# Designing a minibinder against Streptomyces NarL

An exposed isoleucine on a target helix, with a leucine one turn away and charged residues nearby, marks this site on NarL, a two-component nitrate/nitrite response regulator from Streptomyces.

Target sequence: MHPSHAGDQRENGRRQPDFAALTRRETQVLALLASGQPNRSLARQLGISERTVRAHITSLTRKLGIPTRIEAALLAFQYRDTLSAP

Starting binder, 64 residues: QSSRNLVTYAIALILRALVRKQWKEYKAYHKKAGEPPDPEDAADFERVLSPEGFEKVVKRMLNQ

Predicted structure:
């Protein structure tokens, strides 16, 4: 049996998404997803292409263990105070 | 019924309302921009708002 079961359940520490795994750009994208903006609006706001925004969303959802930008937006809303900390 | 069941139910209602709001705003942005929605995003919204899909979303959000 593989001994790695890190981060699945913790009675002392509340599990939260591993925001530290995100790059600075991925964190910016995640925080903006809470606003409900489409990829084009995010791309314009960040000065990058829509394709690059999609790549960031794919990468951040993979790192956070969630399947969609919709869940990413829900996480961003839930943890907005944490995400606003530099 | 316990207070935990009421809290879980209330959280699910809030999450569903947030997803519906996201979808509405997403469509409004594309309409204003004169561009069609991304088909993958539209499919994701439809799946997440389905009964089975939404149950999975609630479980994931509460099991974080």
């Amino acid at each position: 049996m593989h001994p790695s079961h890190a981060g699945d359940q913790r009675e002392n520490g509340r599990r939260q998404p591993d925001f530290a795994a995100l790059t600075r750009r991925e964190t910016q994208v995640l925080a903006l997803l809470a606003s409900g903006q489409p990829n084009r609006s995010l791309a314009r706001q960040l000065g990058i292409s829509e394709r690059t925004v999609r790549a960031h969303i794919t990468s951040l959802t993979r790192k956070l263990g969630i399947p969609t930008r919709i869940e990413a937006a829900l996480l961003a809303f839930q943890y907005r105070d944490t995400l606003s900390a530099p | 019924q316990s207070s935990r069941n009421l809290v879980t139910y209330a959280i699910a209602l809030i999450l569903r309302a947030l997803v519906r709001k996201q979808w509405k705003e997403y469509k409004a942005y594309h309409k204003k921009a004169g561009e069609p929605p991304d088909p993958e995003d539209a499919a994701d919204f439809e799946r997440v708002l389905s009964p089975e899909g939404f149950e999975k979303v609630v479980k994931r959000m509460l099991n974080q």

Structures and effects on binding alike are computed estimates, presumably sensible but never measured. Each mutant is built on the running best, initially the starting binder, and only improvements are carried forward. Substituted residues always belong to the binder.

1. Asp44, in helix 2, rests against target Thr68. Would leucine in place of Asp44 hurt the binder's grip? Prediction: Yes, it would weaken binding. The mutant has no reliable bound pose. This spot may prefer a small polar side chain to a greasy one.

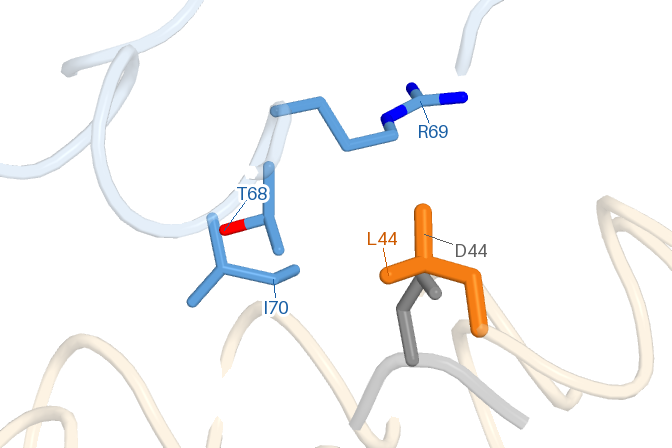
Leucine (orange) in place of Asp44 (gray), with target Thr68, Arg69 and Ile70 (blue). Each close-up shows one of several predicted models, with close polar atoms joined by dashes; the text follows the consensus of the predictions, so the two can differ.

2. In helix 2, Phe45 lies against target Ile70 and Arg47 grazes target Thr68. Is alanine in place of Phe45, with tyrosine in place of Arg47, an improvement? Prediction: No, it's a step backward. The binder cannot be placed with confidence. Uncovering Ile70 is a plausible cause, but either substitution could be responsible.

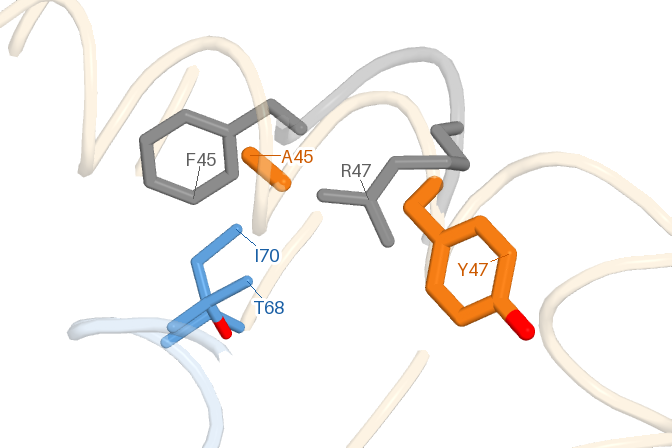
Alanine in place of Phe45 and tyrosine in place of Arg47, overlaid on the earlier pose, with target Thr68 and Ile70.

3. Tyr29, in helix 1, contacts target Pro38. How would histidine in place of Tyr29 change engagement? Prediction: It leaves engagement about the same. Histidine touches target Gln37 and Pro38, so either ring seems to serve. Tyrosine stays.

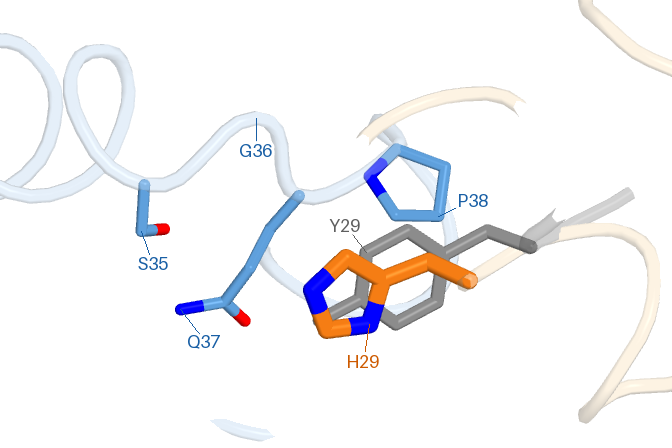
Histidine in place of Tyr29, with target Ser35 through Pro38.

4. Glu25, in helix 1, brushes target Ser35 and Gly36. Does lysine in place of Glu25 make a tighter or looser binder? Prediction: Tighter, and this becomes the running best. Lysine brushes the same residues, so the contacts do not explain the gain.

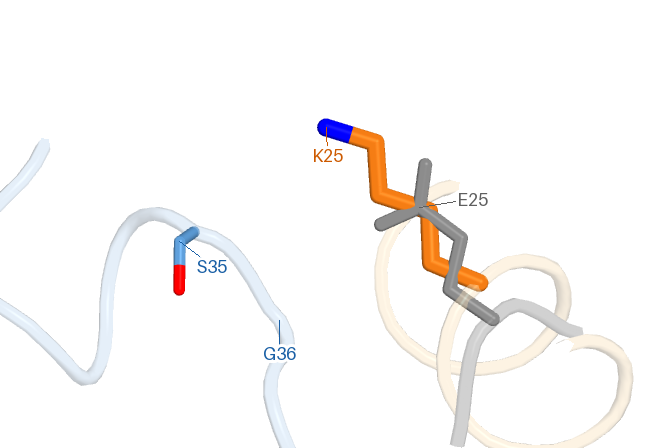
Lysine in place of Glu25, with target Ser35 and Gly36.

5. Phe45 covers target Ile70, while Arg60, in helix 3, lies against target Pro67 and forms a salt bridge with target Glu71. Would asparagine in place of Phe45, with glutamate in place of Arg60, hurt the grip? Prediction: Yes, severely. No dependable pose emerges. Lost hydrophobic cover and repulsion from Glu71 may both contribute.

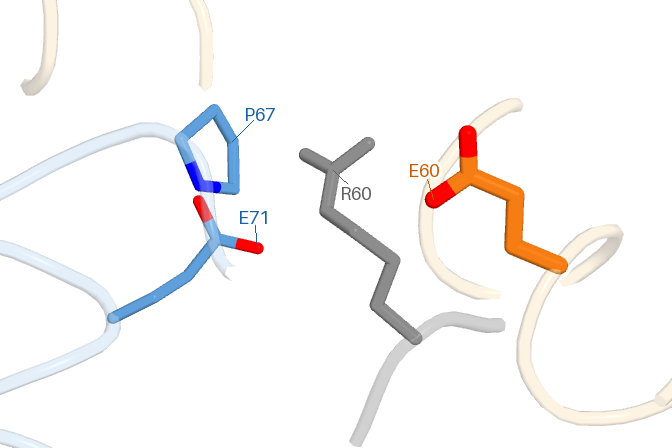
Glutamate in place of Arg60, overlaid on the earlier pose, with target Pro67 and Glu71.

6. Is lysine in place of Arg60, the partner of target Pro67 and Glu71, an improvement over the running best? Prediction: No, it's a large step backward. The bound arrangement becomes uncertain. Positive charge alone appears insufficient: arginine's flat guanidinium group may provide packing and hydrogen bonding that lysine cannot.

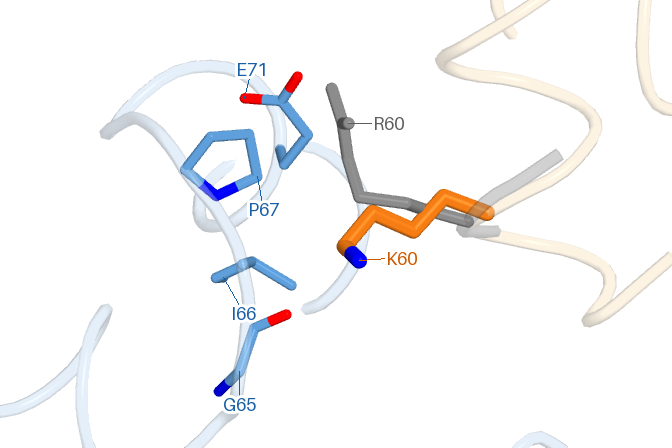
Lysine in place of Arg60, with target Ile66, Pro67 and Glu71.

7. Met61, in helix 3, nestles against target Leu74 and Leu75. How would tyrosine in place of Met61 change engagement? Prediction: It weakens engagement greatly. The mutant finds no convincing position, perhaps because a rigid, hydroxyl-tipped ring fits poorly against these leucines.

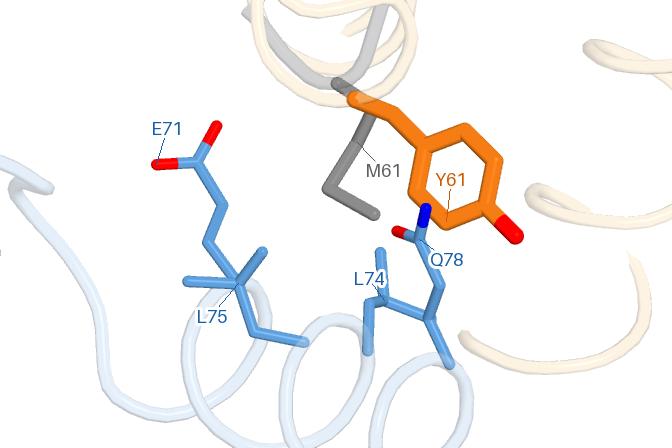
Tyrosine in place of Met61, with target Glu71, Leu74, Leu75 and Gln78.

8. Gln22, in helix 1, touches target Ile70, and Met61 meets target Leu74 and Leu75. With methionine in place of Gln22 and isoleucine in place of Met61, is binding tighter or looser? Prediction: Tighter, and both substitutions are kept. Met22 contacts target Gly36 and Ala73, while Ile61 retains the leucines and adds target Glu71. Better nonpolar packing is a likely reason, though neither substitution can be credited alone.

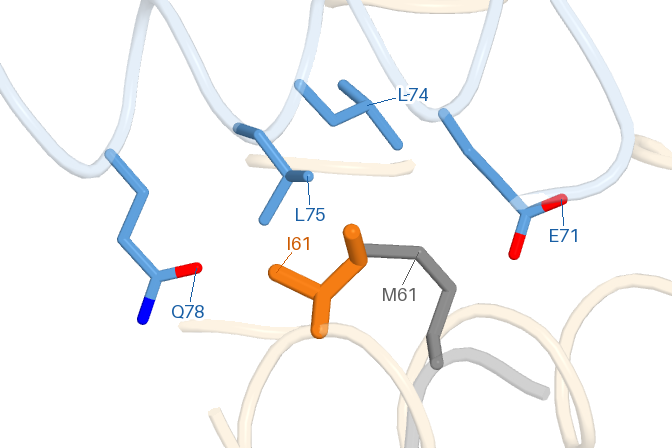
Isoleucine in place of Met61, with target Glu71, Leu74, Leu75 and Gln78.

9. Ile61 now sits against target Glu71, Leu74 and Leu75. Would glutamine in place of Ile61 hurt the grip? Prediction: Yes, it would weaken binding. Glutamine keeps the leucine contacts but loses Glu71, and its polar amide probably suits the leucines less well.

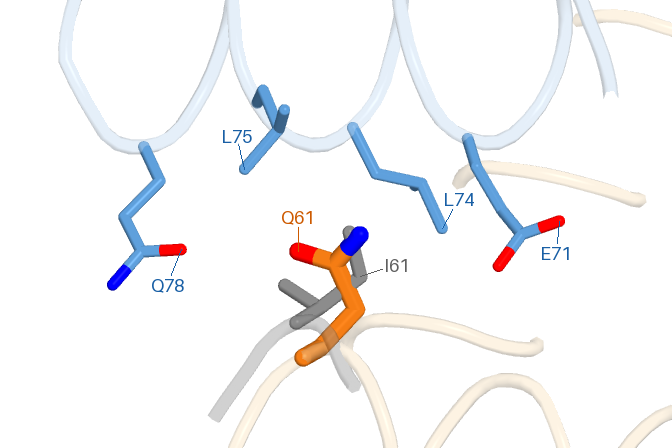
Glutamine in place of Ile61, with target Glu71, Leu74, Leu75 and Gln78.

10. His30, in helix 1, only skims target Pro38. Is valine in place of His30 an improvement? Prediction: Yes, a large one, giving a new running best. Valine settles against Pro38. Binder Met22 trades target Gly36 for Ala34 and Ile70, and binder Lys25 closes on target Ser35. A compact nonpolar group against the proline ring may seat the whole helix better.

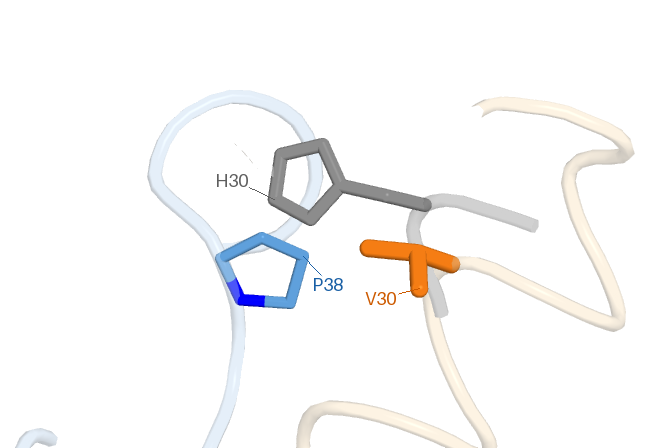
Valine in place of His30, with target Pro38.

11. Met22 contacts target Ala34, Ile70 and Ala73, and Val57, in helix 3, touches target Glu71. How would glutamine in place of Met22, with isoleucine in place of Val57, change engagement? Prediction: It weakens engagement greatly. Ile57 still meets Glu71, but Gln22 only grazes its surroundings. Binder Ile14, Leu15 and Lys25 lose their hold on target Phe77, Leu74 and Ser35, respectively. This loosening of helix 1 suggests position 22 is responsible, although the substitutions are not separated.

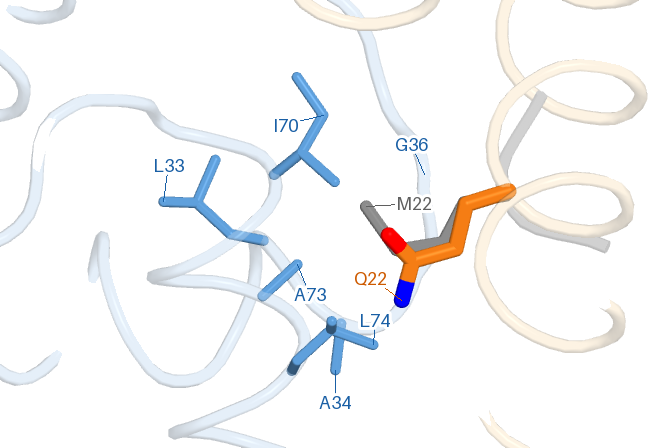
Glutamine in place of Met22, with target Ala34, Ile70, Ala73 and their neighbours.

12. Glu46, in helix 2, has no consistent contact with the target. Does aspartate in place of Glu46 make binding tighter or looser? Prediction: Neither; affinity roughly matches the running best. Aspartate also stays clear of the target, which probably explains the tolerance, though binder Glu35 gains packing against target Arg40. Glu46 stays.

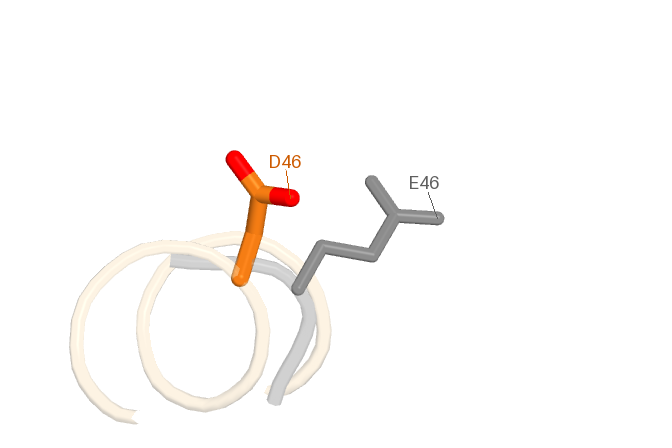
Aspartate in place of Glu46, with no target residue near enough to show.

13. Leu15, in helix 1, leans on target Leu74 and Phe77. Would phenylalanine in place of Leu15 hurt the grip? Prediction: No, binding should hold steady. The ring keeps Leu74 and exchanges Phe77 for target Gln78, apparently an even trade. Leucine stays.

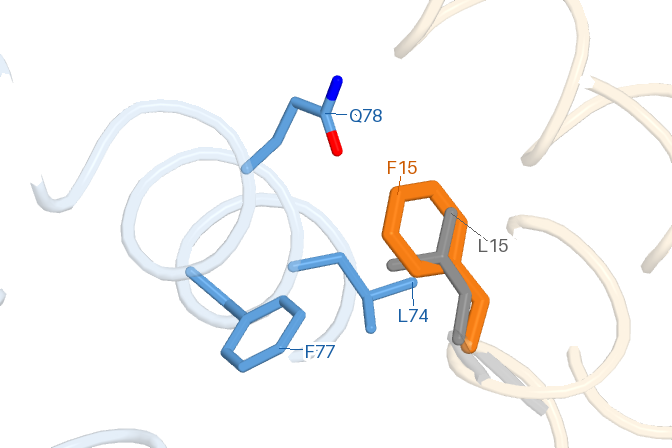
Phenylalanine in place of Leu15, with target Leu74, Phe77 and Gln78.

14. Met22 fits among target Ala34, Ile70 and Ala73. Is isoleucine in place of Met22 an improvement? Prediction: No, it's a step backward. Isoleucine merely brushes target Leu33, Ala34, Gly36 and Ala73. Binder Ile14 and Lys25 lose their packing, and binder Asn63 loses its hydrogen bond to target Arg15. Hydrophobicity seems insufficient without methionine's flexible reach.

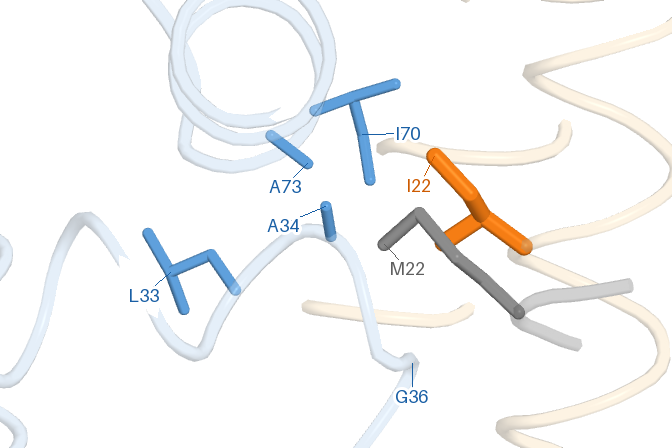
Isoleucine in place of Met22, with target Leu33, Ala34, Gly36 and Ala73.

15. Glu35, in a loop, forms a salt bridge with target Arg40. How would aspartate in place of Glu35 change engagement? Prediction: It leaves engagement essentially unchanged. The bridge persists, while binder Tyr26 loses packing against target Gly36. Side-chain length seems to matter little here, and glutamate stays.

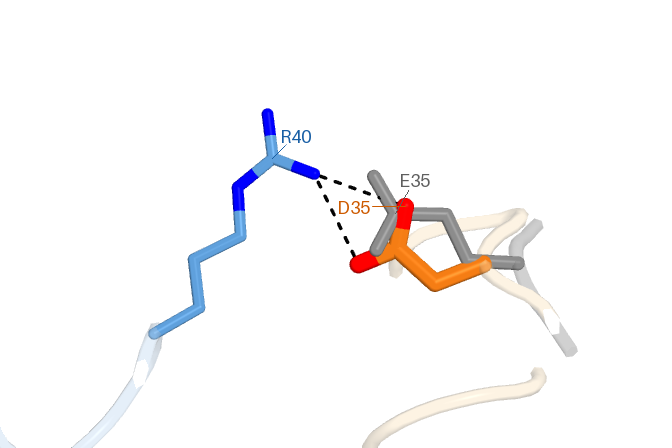
Aspartate in place of Glu35, with target Arg40.

16. Leu18, in helix 1, contacts target Leu74 and Phe77. Asn63, in the binder's tail, lies against target Arg15 and hydrogen-bonds to its backbone. With tyrosine in place of Leu18 and tryptophan in place of Asn63, is binding tighter or looser? Prediction: Looser. Tyr18 keeps the same partners and binder Glu35 gains packing against target Arg40, but Trp63 makes no lasting contact. Losing Arg15 may be the cost, though tyrosine could also contribute.

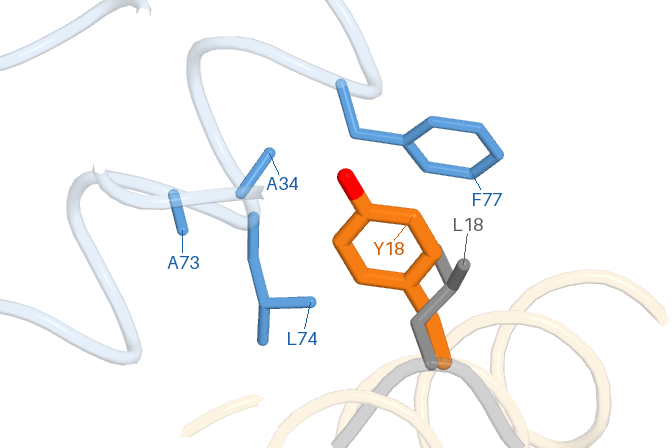
Tyrosine in place of Leu18, with target Ala34, Ala73, Leu74 and Phe77.

17. Glu35 pairs its negative charge with target Arg40. Would lysine in place of Glu35 hurt the grip? Prediction: No, binding should hold steady. Lysine loses the salt bridge and scarcely reaches Arg40, suggesting that this pair adds little, perhaps because water screens it. Glutamate stays.

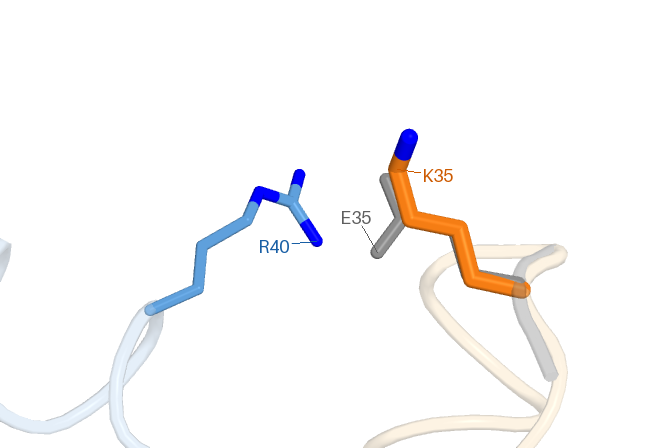
Lysine in place of Glu35, with target Arg40.

The best design overall is mutant 10, which differs from the start by Met22, Lys25, Val30 and Ile61. It is predicted to bind far better than the starting binder, and its interface is modelled with confidence.

Final sequence: QSSRNLVTYAIALILRALVRKMWKKYKAYVKKAGEPPDPEDAADFERVLSPEGFEKVVKRILNQ

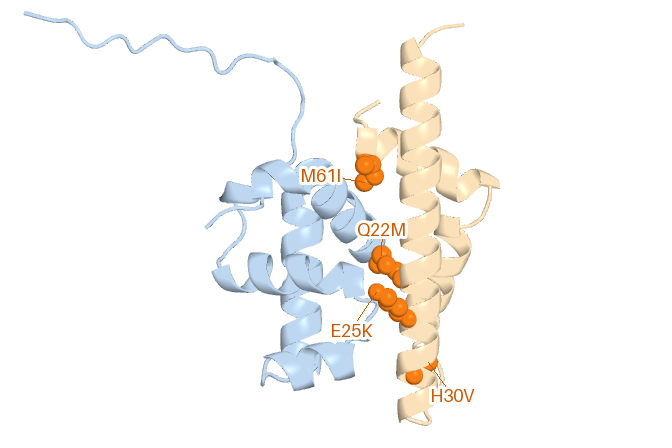
The final complex, with the target pale blue, the binder pale orange and the substituted side chains as orange spheres.

The predictions favor a binder that covers target Ile70, Leu74 and Phe77 with nonpolar side chains, here Ile14, Leu15, Leu18, Val19, Met22, Phe45, Val48 and Ile61. Shape matters too: they favor long, flexible methionine at binder position 22, an aliphatic side chain at 61, and compact valine at 30 against target Pro38. Around this core they favor Arg60 paired with target Glu71, Asp44 beside target Thr68, lysine at 25, and possibly Asn63 against target Arg15.

Binder positions 15, 29, 35 and 46 tolerate the substitutions tried. The choices to avoid, on these predictions, are lysine at 60, tyrosine or glutamine at 61, isoleucine at 22 and leucine at 44. Removing the Phe45 ring, putting glutamate at 60 and returning to glutamine at 22 also look unfavorable, though each is tried only alongside another substitution.